# A nanobody interface on an HPt domain protein from Rhodobacterales

Target, an HPt domain-containing protein from Rhodobacterales: MEVPMLDRRQIERLRSDLGHAELKKIANLFAAEARETLATLSTERDPDHRDMHLHGLCGSARTLGLSSLAAACQRGESAAELGRRVEQSLAAFAALTRVR

Starting nanobody: QVQLVESGGGSVQPGGSLRLSCVVSGYTFSINAMGWFRQVPGKGLEWVSGIGTRDGRTYYADSVKGRFTISQDNAKNTVYLQMNSLKPEDTAMYYCAAGWSLGRNPNRYDYWGKGTQVTVSS

Backbone model:
Amino acid sequence: MEVPMLDRRQIERLRSDLGHAELKKIANLFAAEARETLATLSTERDPDHRDMHLHGLCGSARTLGLSSLAAACQRGESAAELGRRVEQSLAAFAALTRVR
Amino acid sequence: QVQLVESGGGSVQPGGSLRLSCVVSGYTFSINAMGWFRQVPGKGLEWVSGIGTRDGRTYYADSVKGRFTISQDNAKNTVYLQMNSLKPEDTAMYYCAAGWSLGRNPNRYDYWGKGTQVTVSS
């Protein structure tokens, strides 16, 4: 069974609880930190430090409702594959949360 | 406003122990990671330990593994650093930090305490 790209109920709860401006700020923070994590993973050899970075990305993705990205992190997909999923997930998130 | 207040620093002889505390007030949704950093005057910040506040997973710098233990008490909004088998090279100002996700890079952490001094000397 394929996990949806976004957990829409979680994202709507976040929008309701935080408001649009704060949610956008958190999404930008996530984007910057996810990209740094992926860059770090490409060179990190210590298994504990790798686990720290992957687990952090997985947790923050899940918290923001990026369900397919969180699942991919849990599966241990490569940094390249995770990079593509981060960009796809952020684009979908932005489209879903855009104010009209 | 998030505020972090460290306590528990002091002077001990080599081989001694100290327990640092970091009390968090004004918690916000964007805090999912807590860490301890330390700094010797004239040097950069060194990452010491980190904890994921939602899952409780802990991580340590190689220089402190087996000697230091990070833990949390969510009911008290407090993170601890138990420091055992202290060495003179552990002498530093210790800072508690909070941010969105765990990492060794200090720039990941948006909120910082003012620090507590730990001095290990004969």

The site lay mainly on the target's helices. It comprised a largely hydrophobic patch (Leu14, Leu18, Ile26, Leu29, Phe30, Thr63), the acidic pair Glu33 and Glu36, and a stretch from loop residue Glu44 through Asp51 and Met52 to His55. Residues are numbered sequentially along each chain, not by an antibody scheme.

All structures and binding outcomes here were computed, and none was measured. Each mutant was made from the best design so far, called the baseline, and compared with it.

## CDR2 and CDR3 against the acidic residues

Y59M replaced the binder's Tyr59, in CDR2, which hydrogen-bonded to target Asp51 and packed against Asp51 and Met52. The mutant was predicted to bind far less tightly than the baseline. It had no reliable pose, but methionine lacks both the ring and the hydroxyl, and either loss could have mattered.

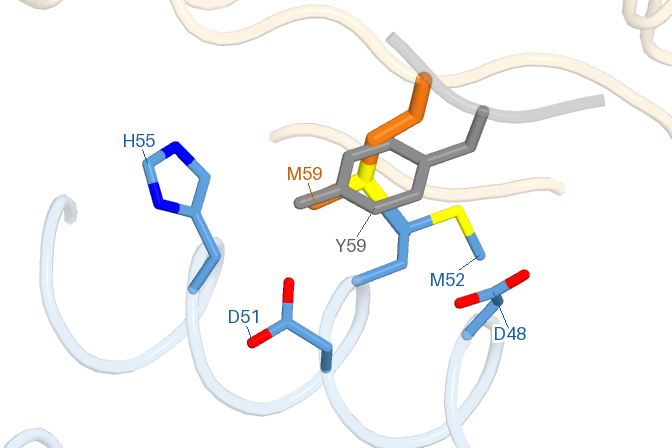
Y59M near target Asp51 and Met52, with the old side chain in gray, the new one in orange and target residues in blue. The close-ups each come from a single predicted structure, whose polar contacts are dashed; the discussion ignores those that don't recur across predictions.

R108D reversed the charge of CDR3 Arg108, which formed a salt bridge with target Glu36 and hydrogen bonds to Thr37 and the Glu33 backbone. This made for an essentially unchanged binder in the model, and the baseline stood. Asp108 sat near the like-charged Glu36, while binder Trp100 gained contacts with target Glu33 and Leu64, and binder Leu102 with Gly56. These may have compensated, although binder Ser101 lost a hydrogen bond to Glu33.

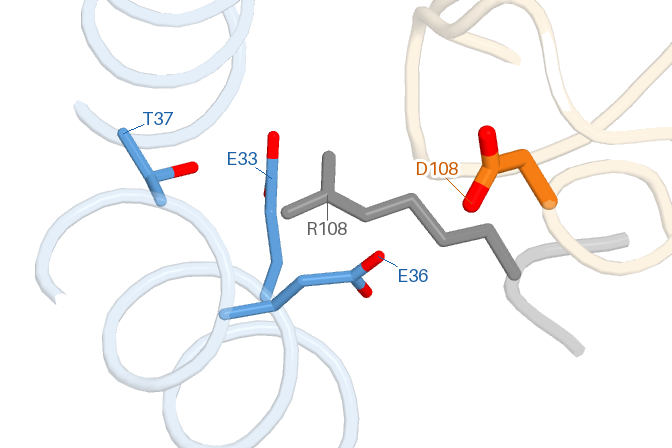
R108D near target Glu33, Glu36 and Thr37.

Y59R put a positive charge in place of the tyrosine lying on target Asp51 and Met52. It was predicted to reduce affinity sharply. No dependable pose emerged, suggesting that a charge complementary to Asp51 could not replace the ring's fit.

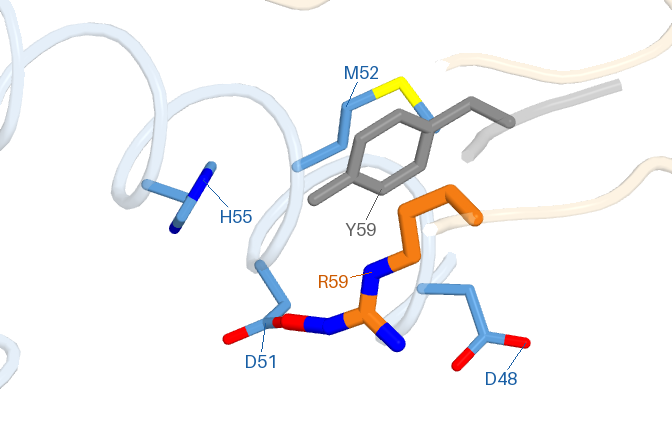
Y59R near target Asp51 and Met52.

S101Y enlarged CDR3 Ser101, which hydrogen-bonded to target Glu33 through both backbone and side chain. The computed effect on binding was a reduction. The pose was uncertain, and there may have been too little room for a ring.

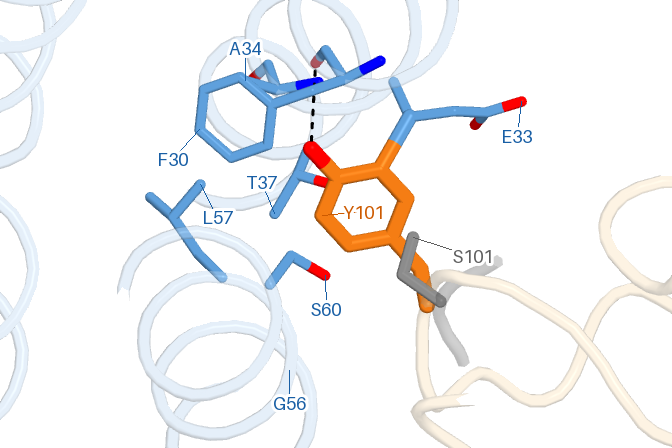
S101Y near target Phe30, Glu33 and Ser60.

Y59D substituted a short acid for the binder tyrosine that bonded to target Asp51. This mutant was expected to bind much more weakly than the baseline. It could not be placed reliably; lost packing and repulsion from Asp51 were both plausible causes.

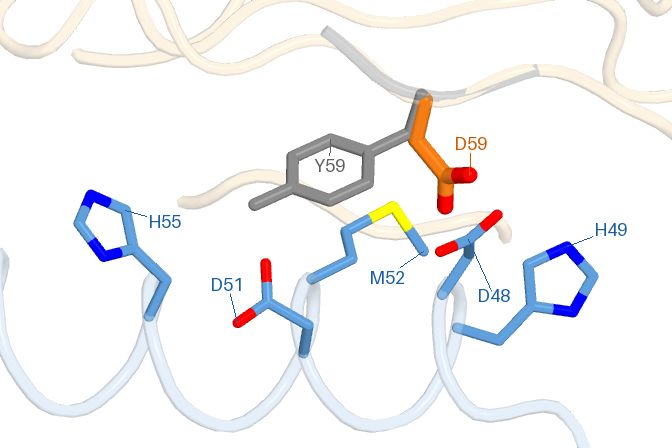
Y59D, laid onto the earlier design's pose, near target Asp51 and Met52.

Y59K placed a flexible, positive side chain where the same tyrosine met target Asp51 and Met52. It made for a far worse predicted binder, again without a settled pose. As with arginine, opposite charge apparently did not make up for the ring.

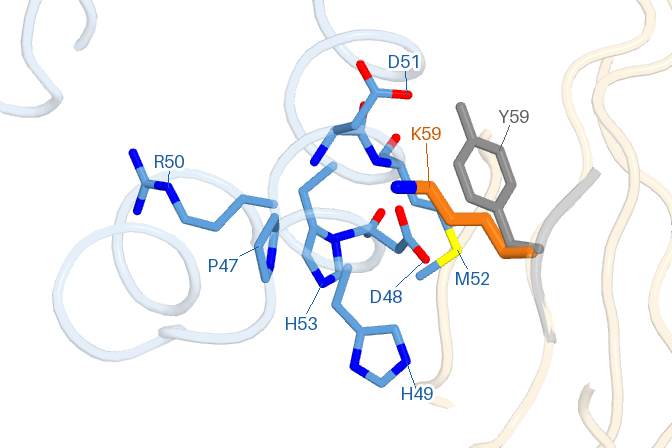
Y59K, laid onto the earlier design's pose, near target Asp48, Asp51 and Met52.

R108S shortened the binder arginine that reached target Glu33, Glu36 and Thr37. It was predicted to lower affinity greatly and gave no trustworthy pose. Loss of the salt bridge alone could not explain this, because aspartate had been tolerated.

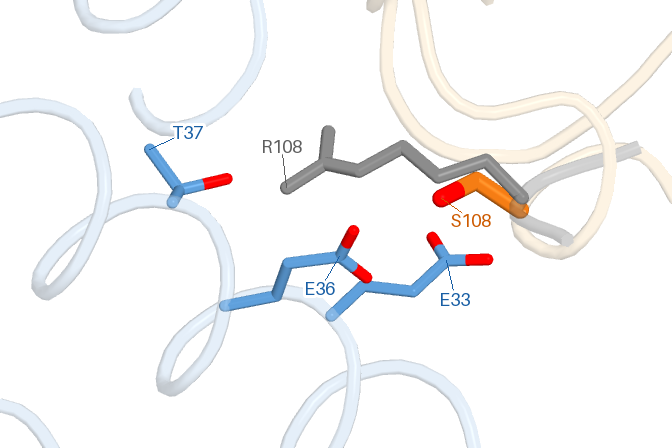
R108S near target Glu33, Glu36 and Thr37.

## The hydrophobic patch and the Glu44 flank

F29E introduced an acid at CDR1 Phe29, which rested on target Leu14, Leu18, Ile26 and Thr63. The modelled effect on binding was a large reduction. No pose was well supported, probably because a carboxylate is costly to bury against so nonpolar a surface.

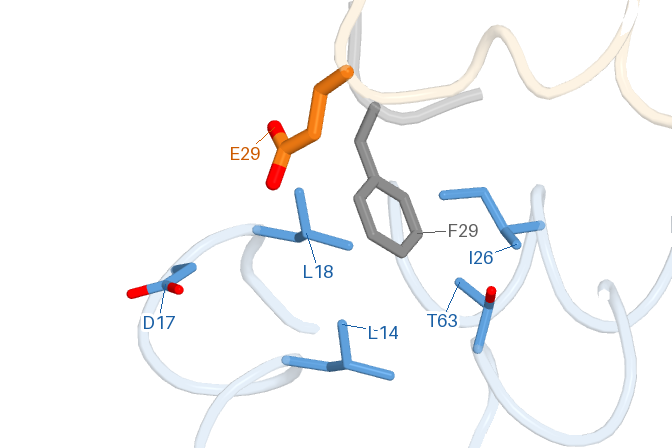
F29E, laid onto the earlier design's pose, near target Leu14, Leu18, Ile26 and Thr63.

R104G removed the side chain of CDR3 Arg104, which formed a salt bridge with target Glu44, hydrogen-bonded to His49 and packed against His49 and Met52. The mutant was predicted to bind less tightly than the baseline. Its pose was unresolved, and glycine may have given up packing or loosened the loop.

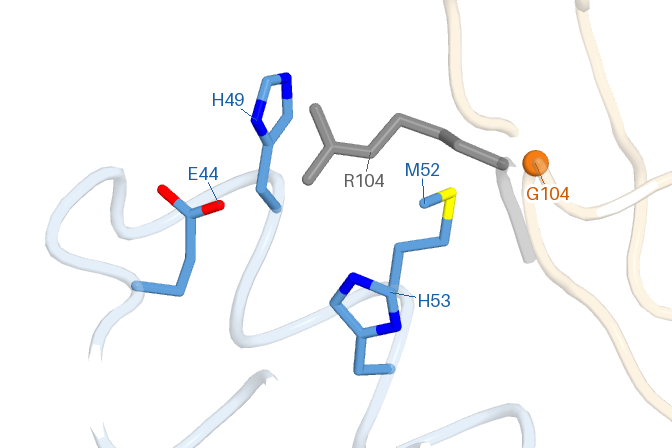
R104G near target Glu44, His49 and Met52.

R104D put an acid in place of the same arginine, the partner of target Glu44 and His49. In the model this made for a binder about equal to the baseline, which was retained. Asp104 kept only the packing on target Met52, implying that the salt bridge contributed little.

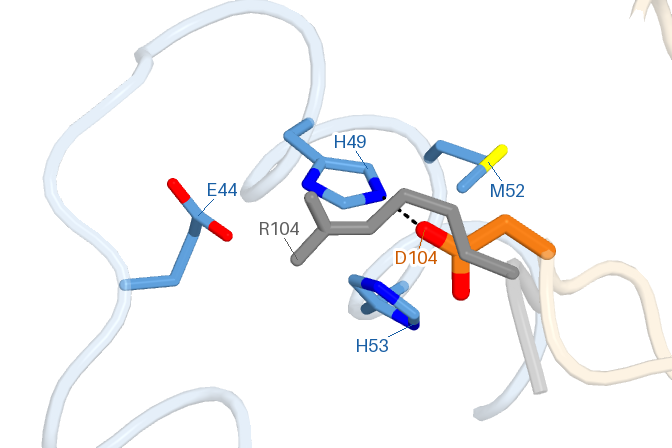
R104D near target Glu44, His49 and Met52.

## CDR3 around target Glu33

S101G removed the side chain of the binder serine that hydrogen-bonded to target Glu33. It was predicted to enhance affinity and became the baseline. Gly101 only grazed target Glu33 and Ser60, but binder Trp100 gained a hydrogen bond to Glu33 and packing on Leu64, and binder Asn32 bonded to Ser60. Less bulk probably let these neighbours settle, consistent with the result for tyrosine.

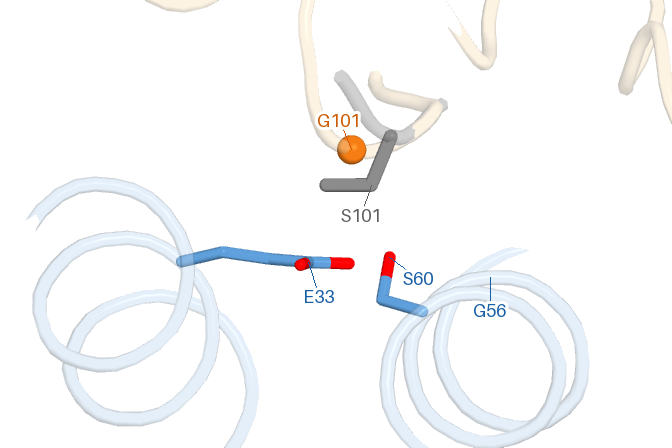
S101G near target Glu33, Gly56 and Ser60.

W100M replaced CDR3 Trp100, which lay against target Ile26, Leu29, Phe30, Glu33, Ser60, Thr63 and Leu64 and hydrogen-bonded to Glu33. The computed effect on binding was a steep reduction. Met100 lost Leu29, Thr63, Leu64 and the Glu33 bond. Its new backbone bond to Ser60, and one from binder Asp55 to target His55, apparently could not offset the loss of the broad indole.

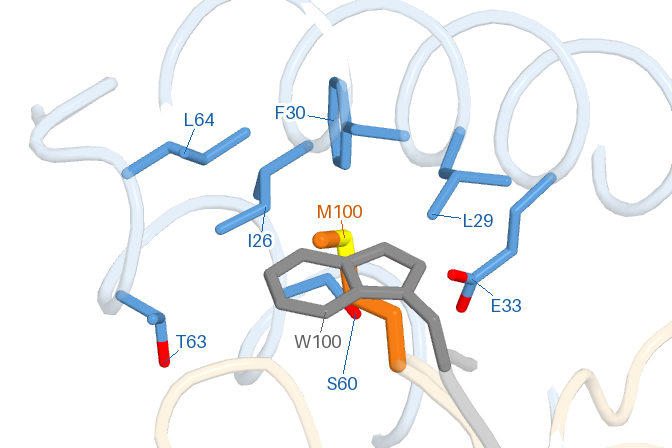
W100M near target Ile26, Leu29, Phe30, Glu33 and Leu64.

R108E reversed the charge of binder Arg108, then paired with target Glu36 and hydrogen-bonded to Thr37. The mutant was predicted to bind far less tightly than the baseline and had no reliable pose. Repulsion from Glu36 was possible, but the contacts did not explain why aspartate had been tolerated in the starting design.

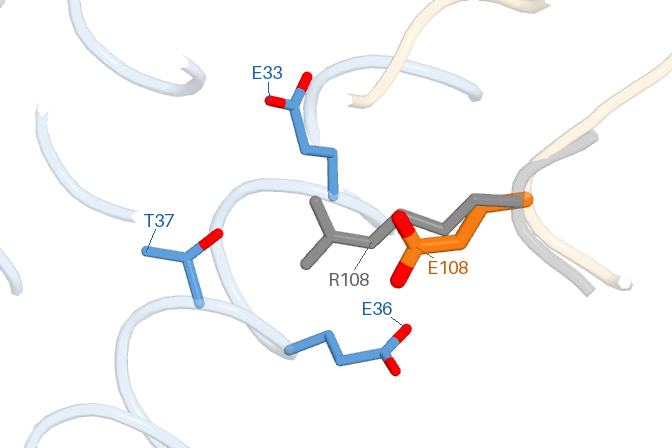
R108E near target Glu33, Glu36 and Thr37.

D110Y introduced a ring at CDR3 Asp110, which had no persistent contact with the target. It made for a much worse modelled binder. Tyr110 packed on target Leu29 and bonded to Glu33, but binder Phe29 lost target Ile26, binder Trp100 lost Phe30, and binder Asn32 switched from Ser60 to Thr63. The added bulk seemed to displace more valuable contacts.

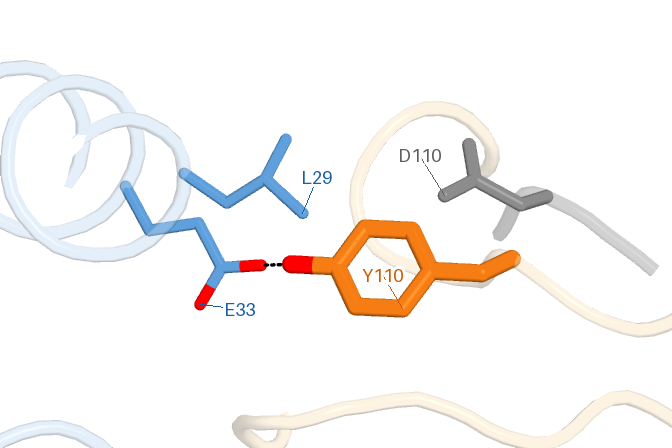
D110Y near target Leu29 and Glu33.

## The CDR loops across the site

G103S added a small polar side chain at CDR3 Gly103, which only brushed target Met52. It was predicted to enhance affinity greatly and was carried forward with S101G as the new baseline. Ser103 hydrogen-bonded to target Glu36 as binder Asn105 released it, and binder Arg108 gained packing on Ala32. Binder Trp47 and Arg104 lost contact with Met52. The serine may have anchored the loop more firmly at Glu36.

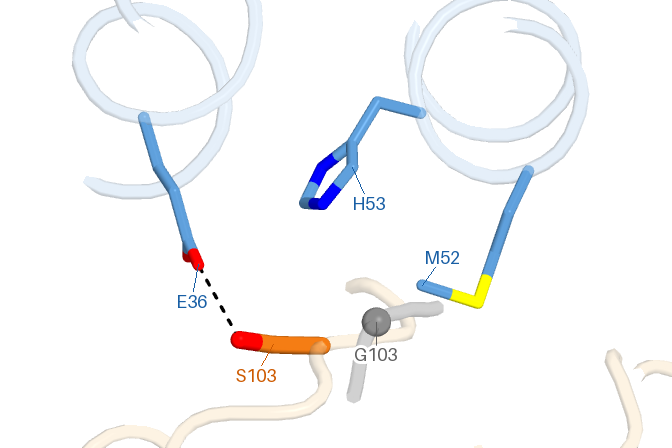
G103S near target Glu36, Met52 and His53.

R108Q neutralized binder Arg108, which now packed against target Ala32 and Glu36 and kept its salt bridge. The expected effect on binding was a large reduction. Gln108 retained only the Glu36 packing, although binder Trp47 regained Met52. Arginine's reach and charge probably helped in this baseline, but the earlier aspartate result argued against a simple charge rule.

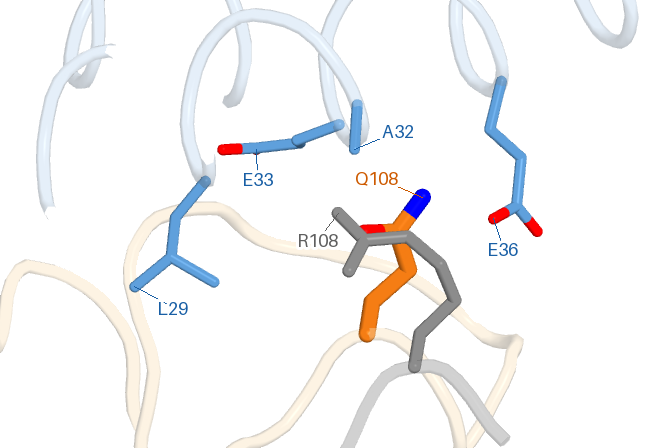
R108Q near target Ala32, Glu33 and Glu36.

S30G removed the side chain of CDR1 Ser30, which packed against target Ile26. This mutant was predicted to bind much less tightly than the baseline. Gly30 scarcely reached Ile26, and binder Trp100 lost target Leu64, suggesting that the serine helped seat the binder on the hydrophobic patch.

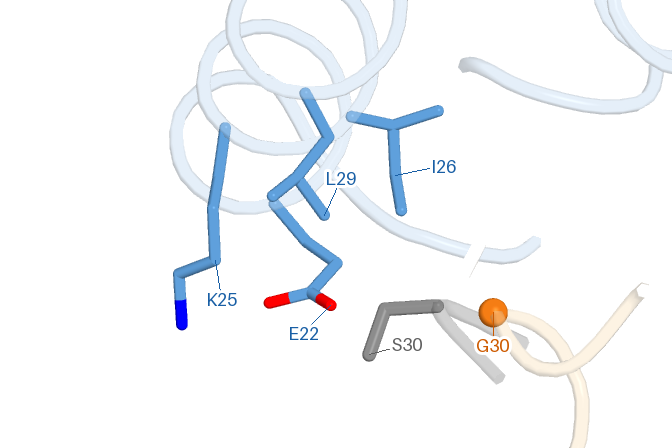
S30G near target Glu22, Lys25, Ile26 and Leu29.

G101Y placed a ring at binder Gly101, which lay in light contact with target Glu33. It made for a far worse predicted binder, with no dependable pose. Together with S101Y and S101G, this pointed to a shortage of space.

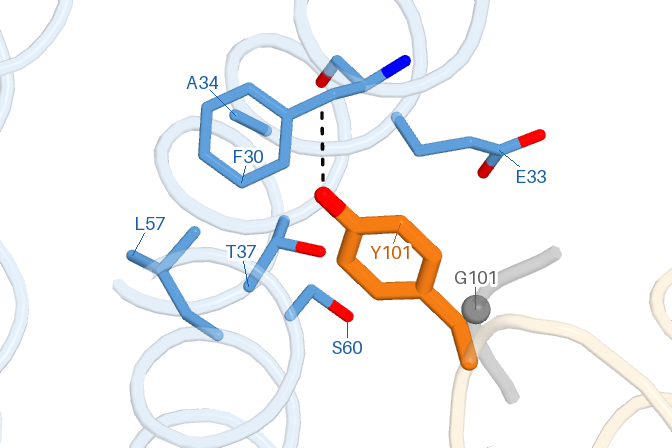
G101Y near target Phe30, Glu33 and Ser60.

Y59F removed just the hydroxyl from binder Tyr59, which still bonded to target Asp51 and packed on Asp51 and Met52. It was predicted to reduce affinity. Phe59 kept Met52, and binder Trp47 regained it, but contact with Asp51 was lost. The decline was milder than for the nonaromatic replacements in the starting design, suggesting that both ring and hydroxyl contributed.

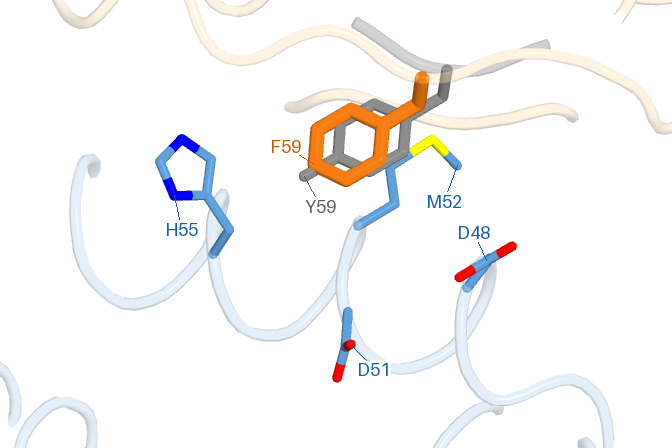
Y59F near target Asp51 and Met52.

## The resulting design

The best design carried S101G and G103S. It had a confidently modelled interface and was predicted to bind far more tightly than the starting nanobody.

Its sequence: QVQLVESGGGSVQPGGSLRLSCVVSGYTFSINAMGWFRQVPGKGLEWVSGIGTRDGRTYYADSVKGRFTISQDNAKNTVYLQMNSLKPEDTAMYYCAAGWGLSRNPNRYDYWGKGTQVTVSS

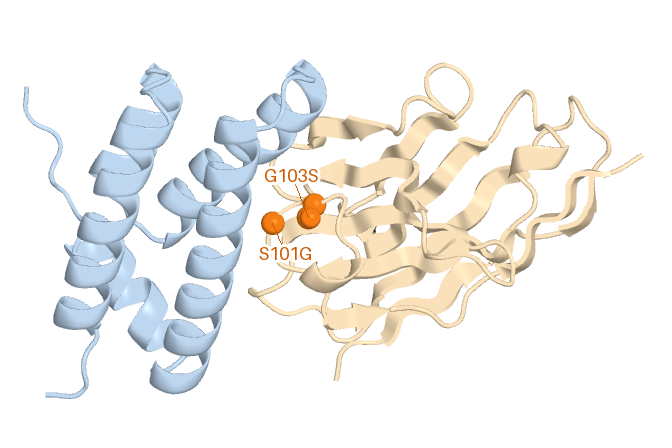
The final complex, with the target in pale blue, the binder in pale orange and side chains that differ from the start as orange spheres.

## What the target favors in a binder

The predictions favored large aromatic side chains on the target's hydrophobic patch: binder Phe29 against Leu14, Leu18 and Ile26, and binder Trp100 against Ile26, Leu29 and Leu64, with a hydrogen bond to Glu33. Binder Ser30 supported this packing better than glycine. At target Asp51 and Met52, tyrosine at binder position 59 outperformed every replacement tried.

Within CDR3, the predictions favored glycine at 101 and a small hydrogen-bond donor, serine, at 103 facing target Glu36. Arginine was the safest choice at 108, with aspartate an unexplained exception. Position 104 tolerated charge reversal but not glycine.

The models disfavored bulky rings at binder positions 101 and 110, an acid on the hydrophobic patch, and trading an aromatic contact for a complementary charge. New contacts appeared to help only when Phe29 and Trp100 stayed well seated on the target.